A proline on a surface loop is the landmark of this site on the toxin-antitoxin biofilm protein TabA from Verrucomicrobiota. Its ring sits beside a leucine, a few residues along from a second proline, with strands flanking the loop.

The target sequence, possibly one domain of the protein, is MIHGKLNTPESHAFLLDNPAWKLAFDWLHTVTPATPLGITQLQGEDIYVNVMTYQTLPAEQCRYETHRKYVDLQYTITGAEMIDWLDRSELLPDGGFDEAKDLQFYQPVPTLSRVHMLPGCFAIFYPTDAHRPKVSDTRHGEVFKLVVKMNLKLVS

The starting design, a 93-residue minibinder, is GEDEFISDYQISNPNEEDKYVSIGFYFKRGDKEVAVQMKVKDKDEIEDYEIVRILADDKEKVLEAFEEAVEESGDDLEELKERVREAFEELLK

Structure prediction before any mutation:
């Protein structure tokens, strides 16, 4: 798991020798508070973006998840959320893997580690990084954000 | 000045079956901000729209002003941008 800021180059400069990461971070510099909602392809199905908004919730109403095919590059545009984190090995699956959604949920555990996703913050979650998004930071009710989905074959 | 108005659009979900045009508007003045995002089938068919995001202190007031701006602009996106800018500037004065 990597947590950083778009305008703090040291937080992600070490990724940029990889053309896939460079494409994603270069694109992030074009994002504004008017960036349209929805799904956009940056490089076919290998790199795509989902721009979204939602109300944040208490942690007990949010779920830990992992992905197998894609790595998440999550980025906050306006508002904020907490994203809770644990290594996948510390969690028990809750139901089966959904291949169509590339999604595994996990049984709840008390909060141990969290990242505060303020505007301009990014976080990278690999398949071993269980993450629980949508969690309220008690100061913001809504977050406007995106997830860049990076095919694991390009960034591993 | 301190005023910042941004508008943008793109074709969202490029699969033919789920394709739509997403259009975003944002205005900031000092500590105040407003945003509206709409979804249409085509950038030239603006009046057949759905509002999918409102960021505002008073969402009902922003919605009303935005709907008036769309009515006055018809299907002309450049006219809509100008009218939305004017409406948002008035709302945050």

All structures and binding effects here are computed rather than measured, and may be mistaken.

That proline is the target's P36, and the binder lays its strands across it. The binder's D8, Q10 and S22 surround P36, its I6 and Y26 cover T32 to A34, and its Q37 and V52 lean on the target's L37. Further out, the binder's R53 meets T53 and F144, and its K59 forms a salt bridge with E142. Every mutation is in the binder, made on the best design so far and compared with it.

P14->G is a poorer predicted binder. The proline, in a binder loop, only grazes the target's I39, and glycine makes no lasting contact. Although the binder's Q37 gains packing on F144, a floppier loop may cost more.

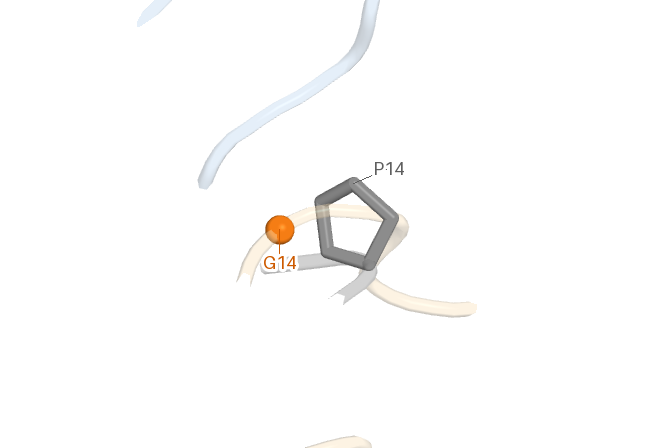
P14->G, with the old binder laid onto the new pose and no target residue near enough to draw; close-ups show old side chains gray, new ones orange and target residues blue. Only one of the repeated predictions is pictured each time, with dashes for its possible hydrogen bonds; the text goes by what most predictions agree on, which may be fewer bonds.

With Y26->T, predicted binding is sharply reduced. The tyrosine on the second strand lies against the target's P33 and A34, and with threonine the binder finds no reliable placement. A short, branched side chain probably cannot cover that patch.

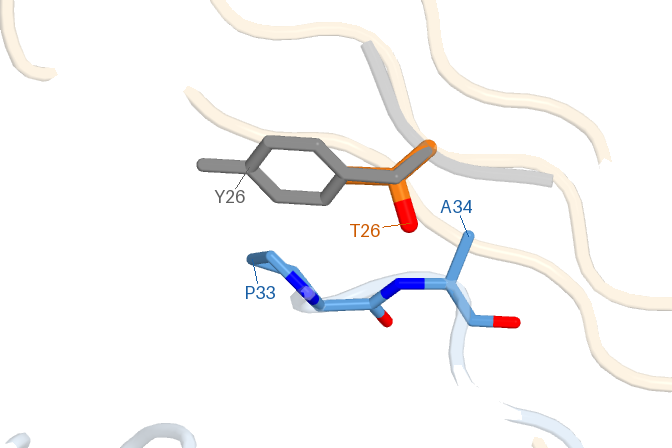
Y26->T, laid onto the earlier pose, beside the target's P33 and A34.

Y26->M + I54->D gives a poorer predicted binder. Methionine still reaches the target's P33 and A34. On the fourth strand, aspartate gives up isoleucine's faint touch on E142, and the binder's R53 leaves T53. Losing the ring or putting an acid near E142 could be responsible; this mutant cannot separate them.

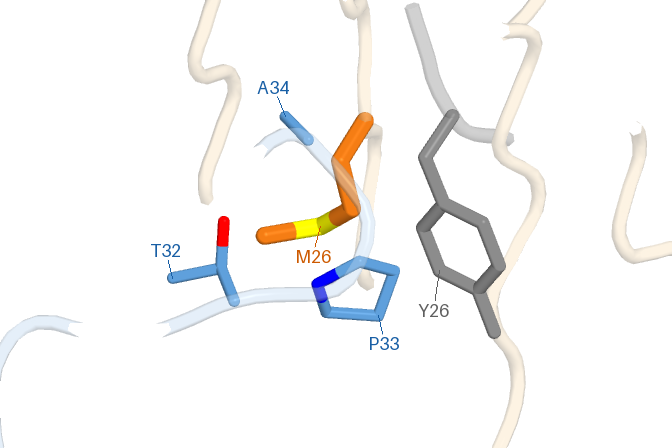
Y26->M beside the target's T32, P33 and A34.

Y20->D reduces predicted binding. This second-strand tyrosine only brushes the target's L37 and G38, and aspartate holds neither. The first strand's contacts also rearrange: D8 trades P36 for T32 and A34, while I6 loses both of those. The ring may help keep the sheet positioned.

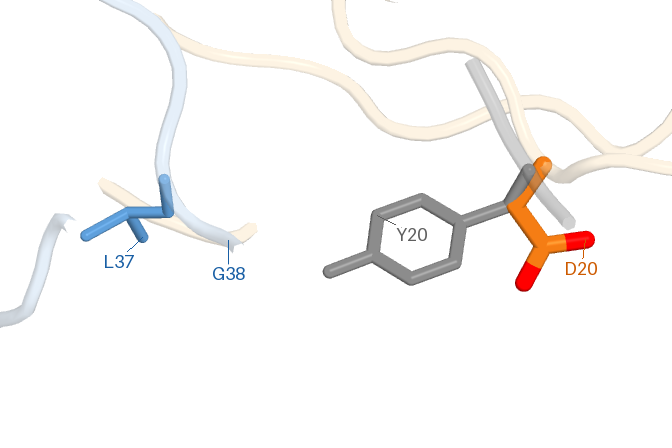
Y20->D near the target's L37 and G38.

D8->I + S22->Y is a much poorer predicted binder. Both original side chains pack against the target's P36, and the serine also hydrogen-bonds to the backbone of L37. With both enlarged, no convincing complex emerges. Crowding around the proline is plausible, though neither mutation can be blamed alone.

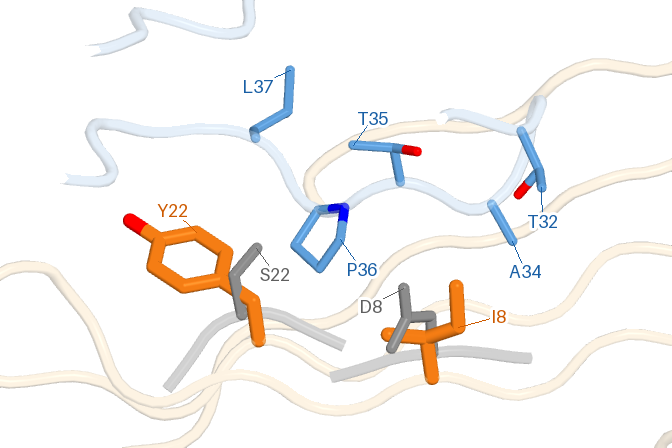
D8->I + S22->Y around the target's A34, P36 and L37.

Predicted binding is reduced by P14->N. Asparagine loses the light touch on the target's I39, the binder's Q10 drops its hydrogen bond to the P36 backbone, and its Q37 leaves L37. As with glycine, loop shape may be the issue.

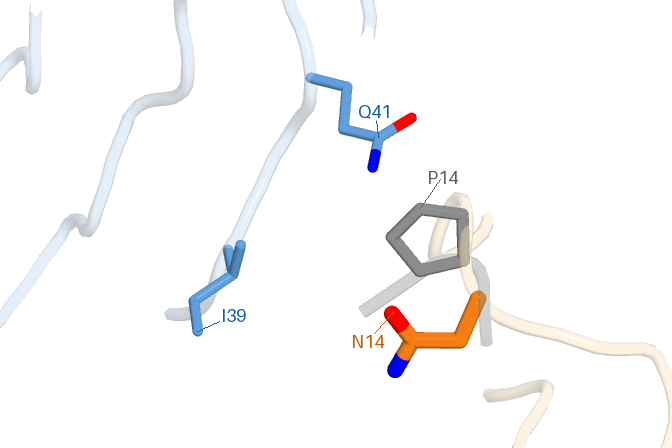
P14->N near the target's I39 and Q41.

D8->F makes a far poorer predicted binder. Where aspartate on the first strand rests against the target's P36, phenylalanine leaves the model without a trustworthy pose. A rigid aromatic ring is probably too much for that space.

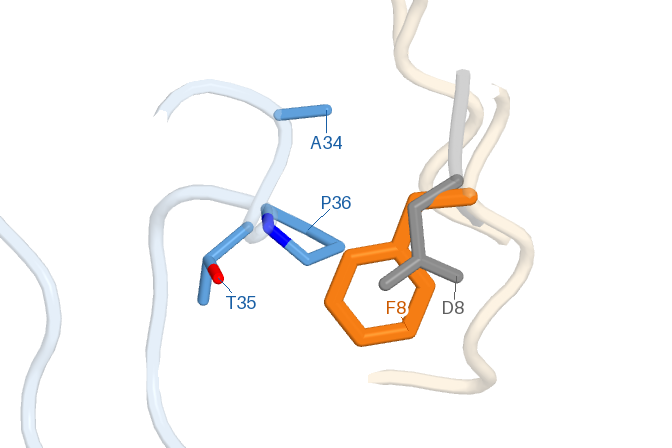
D8->F beside the target's A34, T35 and P36.

For D8->V, predicted binding is reduced. Valine keeps the target's P36 and adds A34, but the binder's Q10 and S22 lose their hydrogen bonds to the loop backbone, and V52 leaves L37. The extra nonpolar contact seems to come at the expense of its neighbours' fit.

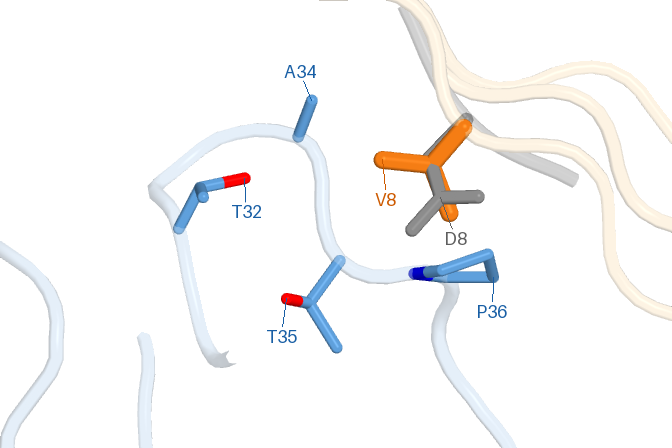
D8->V beside the target's A34, T35 and P36.

I6->Q yields a poorer predicted binder. The first-strand isoleucine packs on the target's T32 and A34; glutamine stays on T32 and hydrogen-bonds to it, but lets go of A34. The binder's Q10 bond to P36, Q37 packing on L37 and K59 salt bridge also disappear, suggesting that nonpolar cover here steadies the wider interface.

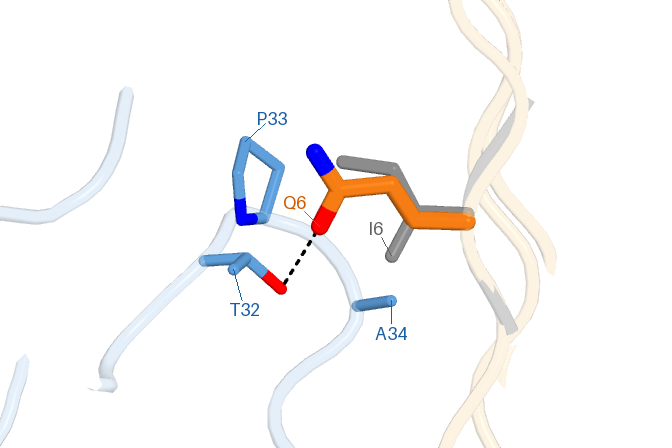
I6->Q beside the target's T32, P33 and A34.

With S22->W, predicted binding is reduced. Tryptophan packs against the target's L37, but gives up serine's contact with P36 and its hydrogen bond to the L37 backbone. A small hydroxyl-bearing side chain appears to tuck closer to this loop than a ring can.

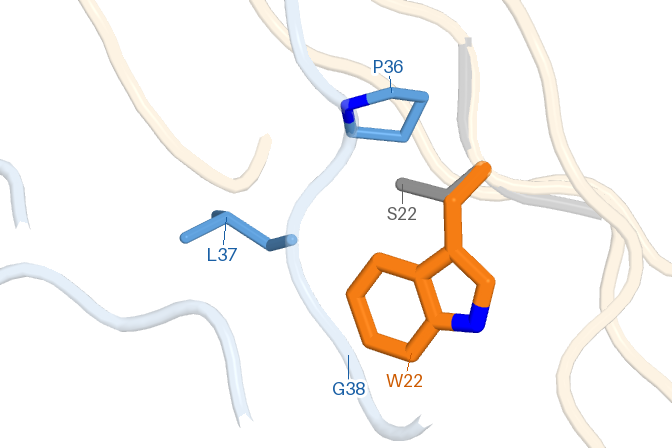
S22->W against the target's P36, L37 and G38.

V62->A is a better predicted binder and is carried forward. Neither valine nor alanine at this helix position makes lasting contact with the target, so direct contacts do not explain the gain. Alanine favors helices and may let the binder's own fold settle differently.

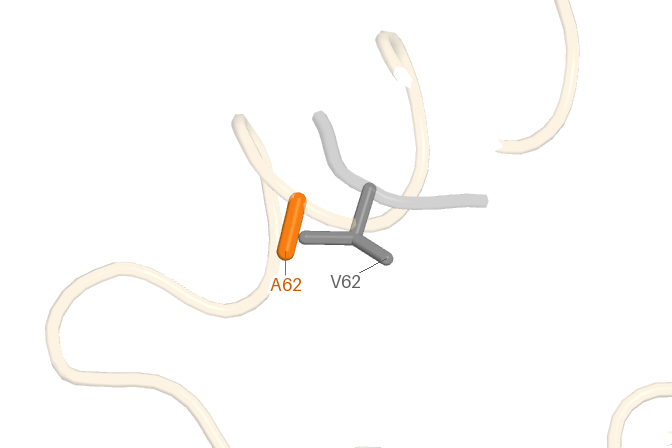
V62->A, with no target residue near enough to draw.

P14->Y reduces predicted binding. In the V62->A design the proline has no steady hold on the target, whereas tyrosine packs on I39. Glycine, asparagine and tyrosine all falling short suggests that proline's backbone constraint matters more than contact from this loop.

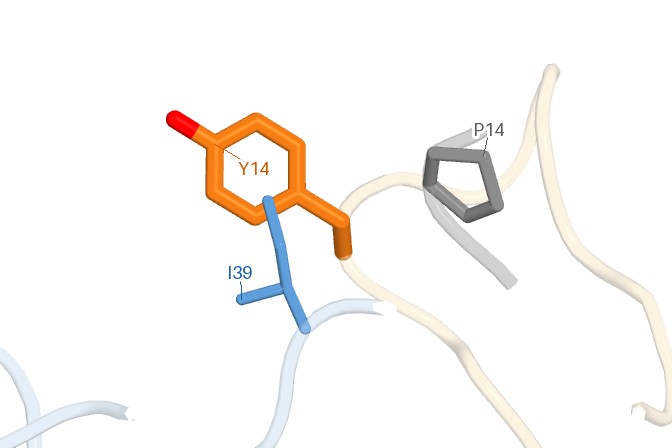
P14->Y beside the target's I39.

With Q37->M, predicted binding is improved, and the mutation stays. On the third strand, glutamine hydrogen-bonds to the target's T35 backbone and packs on L37. Methionine surrenders that bond but covers both P36 and L37, and the binder's S22 gains L37 too. A flexible nonpolar chain apparently suits this pair well enough to outweigh losing V52's packing on L37 and the K59 salt bridge.

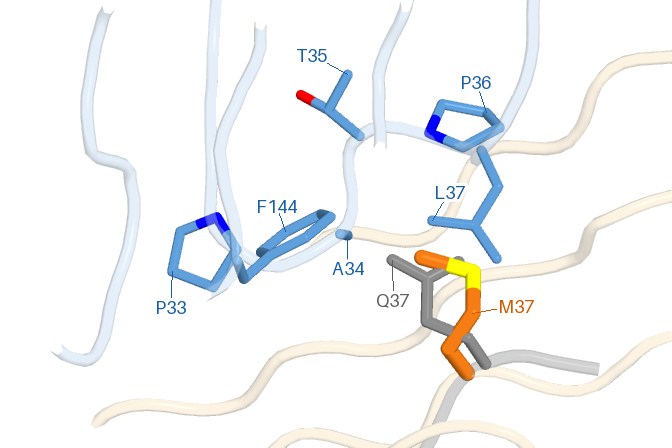
Q37->M among the target's T35, P36, L37 and F144.

I11->P is a much poorer predicted binder. The isoleucine has no lasting target contact, and proline only skims G38 and I39. Next door, the binder's Q10 loses its hydrogen bond to the L37 backbone, while M37 shifts from P36 to A34. Proline lacks a backbone NH and probably distorts the first strand.

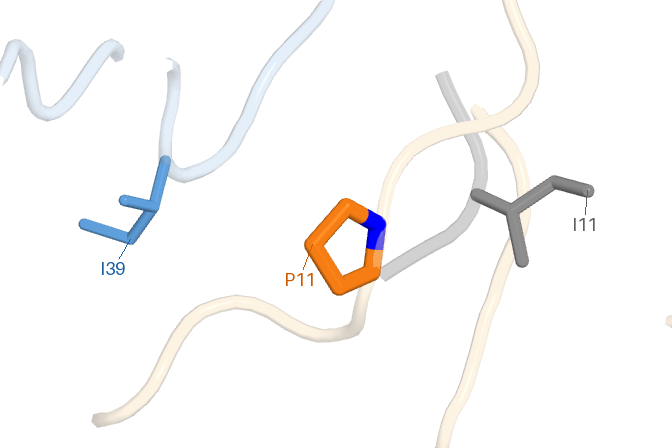
I11->P near the target's I39, with the old binder laid onto the new pose.

D8->E + E47->K improves predicted binding, and both join the best design so far. Glutamate packs on the target's P36 as aspartate does, keeping the charge with more reach. Position 47, in a binder loop, has no steady target contact either way. The binder's K59 regains its salt bridge with E142, but the credit cannot be divided between the mutations.

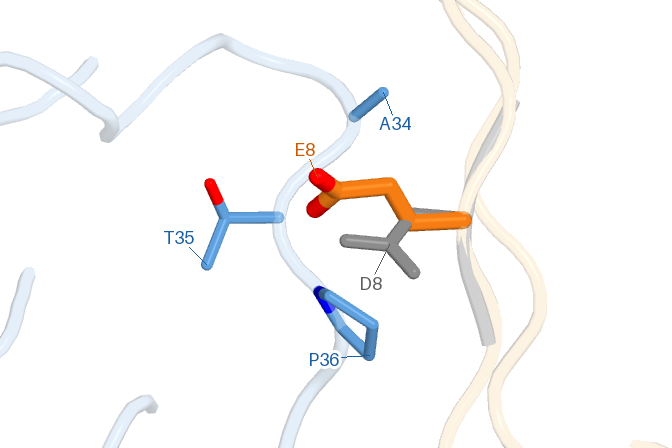
D8->E beside the target's A34, T35 and P36.

Y20->L gives a poorer predicted binder. Leucine loses tyrosine's glancing contact with the target's L37 and G38, and the binder's Q10 loses a hydrogen bond to the I39 backbone. Since both an acid and an aliphatic chain fall short, the tyrosine may be bracing its neighbours.

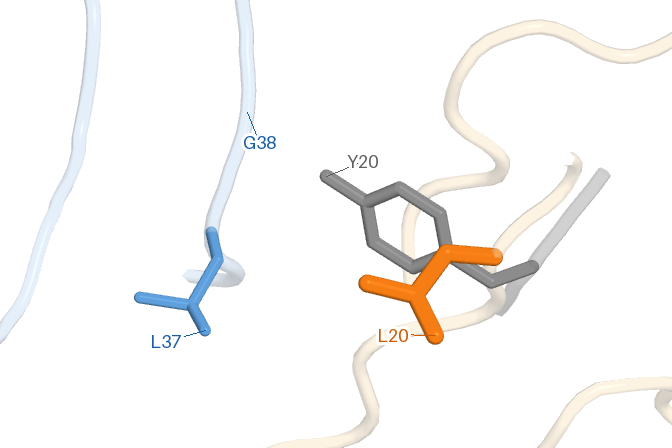
Y20->L near the target's L37 and G38.

With E8->V, predicted binding is greatly reduced. Valine packs on the target's P36 just as glutamate does, so the contacts do not account for the drop. It does agree with the earlier nonpolar replacements here, hinting that the acidic group matters.

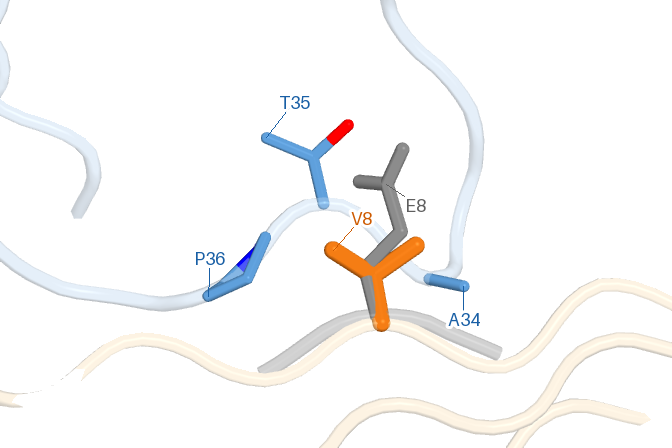
E8->V beside the target's A34, T35 and P36.

The best design overall carries D8->E + Q37->M + E47->K + V62->A. It is a much better predicted binder than the start, with a confidently modelled interface.

Its sequence is GEDEFISEYQISNPNEEDKYVSIGFYFKRGDKEVAVMMKVKDKDEIKDYEIVRILADDKEKALEAFEEAVEESGDDLEELKERVREAFEELLK

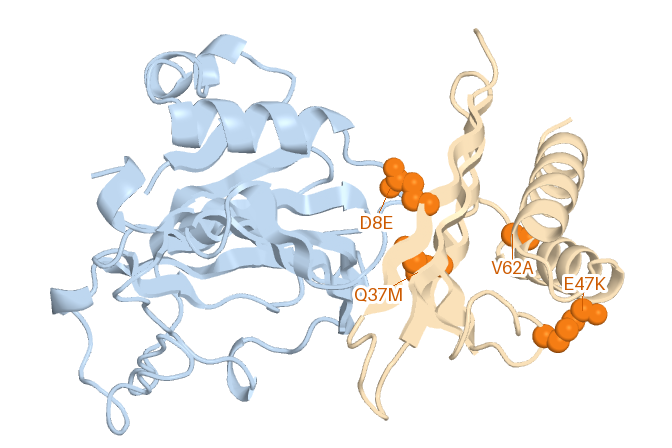
The final complex, with the target pale blue, the binder pale orange and the changed side chains as orange spheres.

For this target, the predictions favor a sheet that covers the loop from T32 to G38 with nonpolar surface while hydrogen-bonding to exposed backbone. The binder needs a nonpolar side chain at 6 for T32 and A34, a broad one like Y26 for P33 and A34, and a flexible one like M37 across P36, L37 and F144. Beside P36, the models prefer an acid at 8 and a small serine at 22, with Q10 bonding to T40 and the backbone of L37 and I39. Around the rim, the binder's L55 rests on P33, R53 bonds to T78 and packs on F144, and K59 pairs with E142.

The predictions also favor keeping the binder's P14 and Y20, and alanine at 62, despite their scant target contact. They argue against nonpolar residues at 8, bulky rings at 22, a short side chain at 26, glutamine at 6 and proline within the first strand.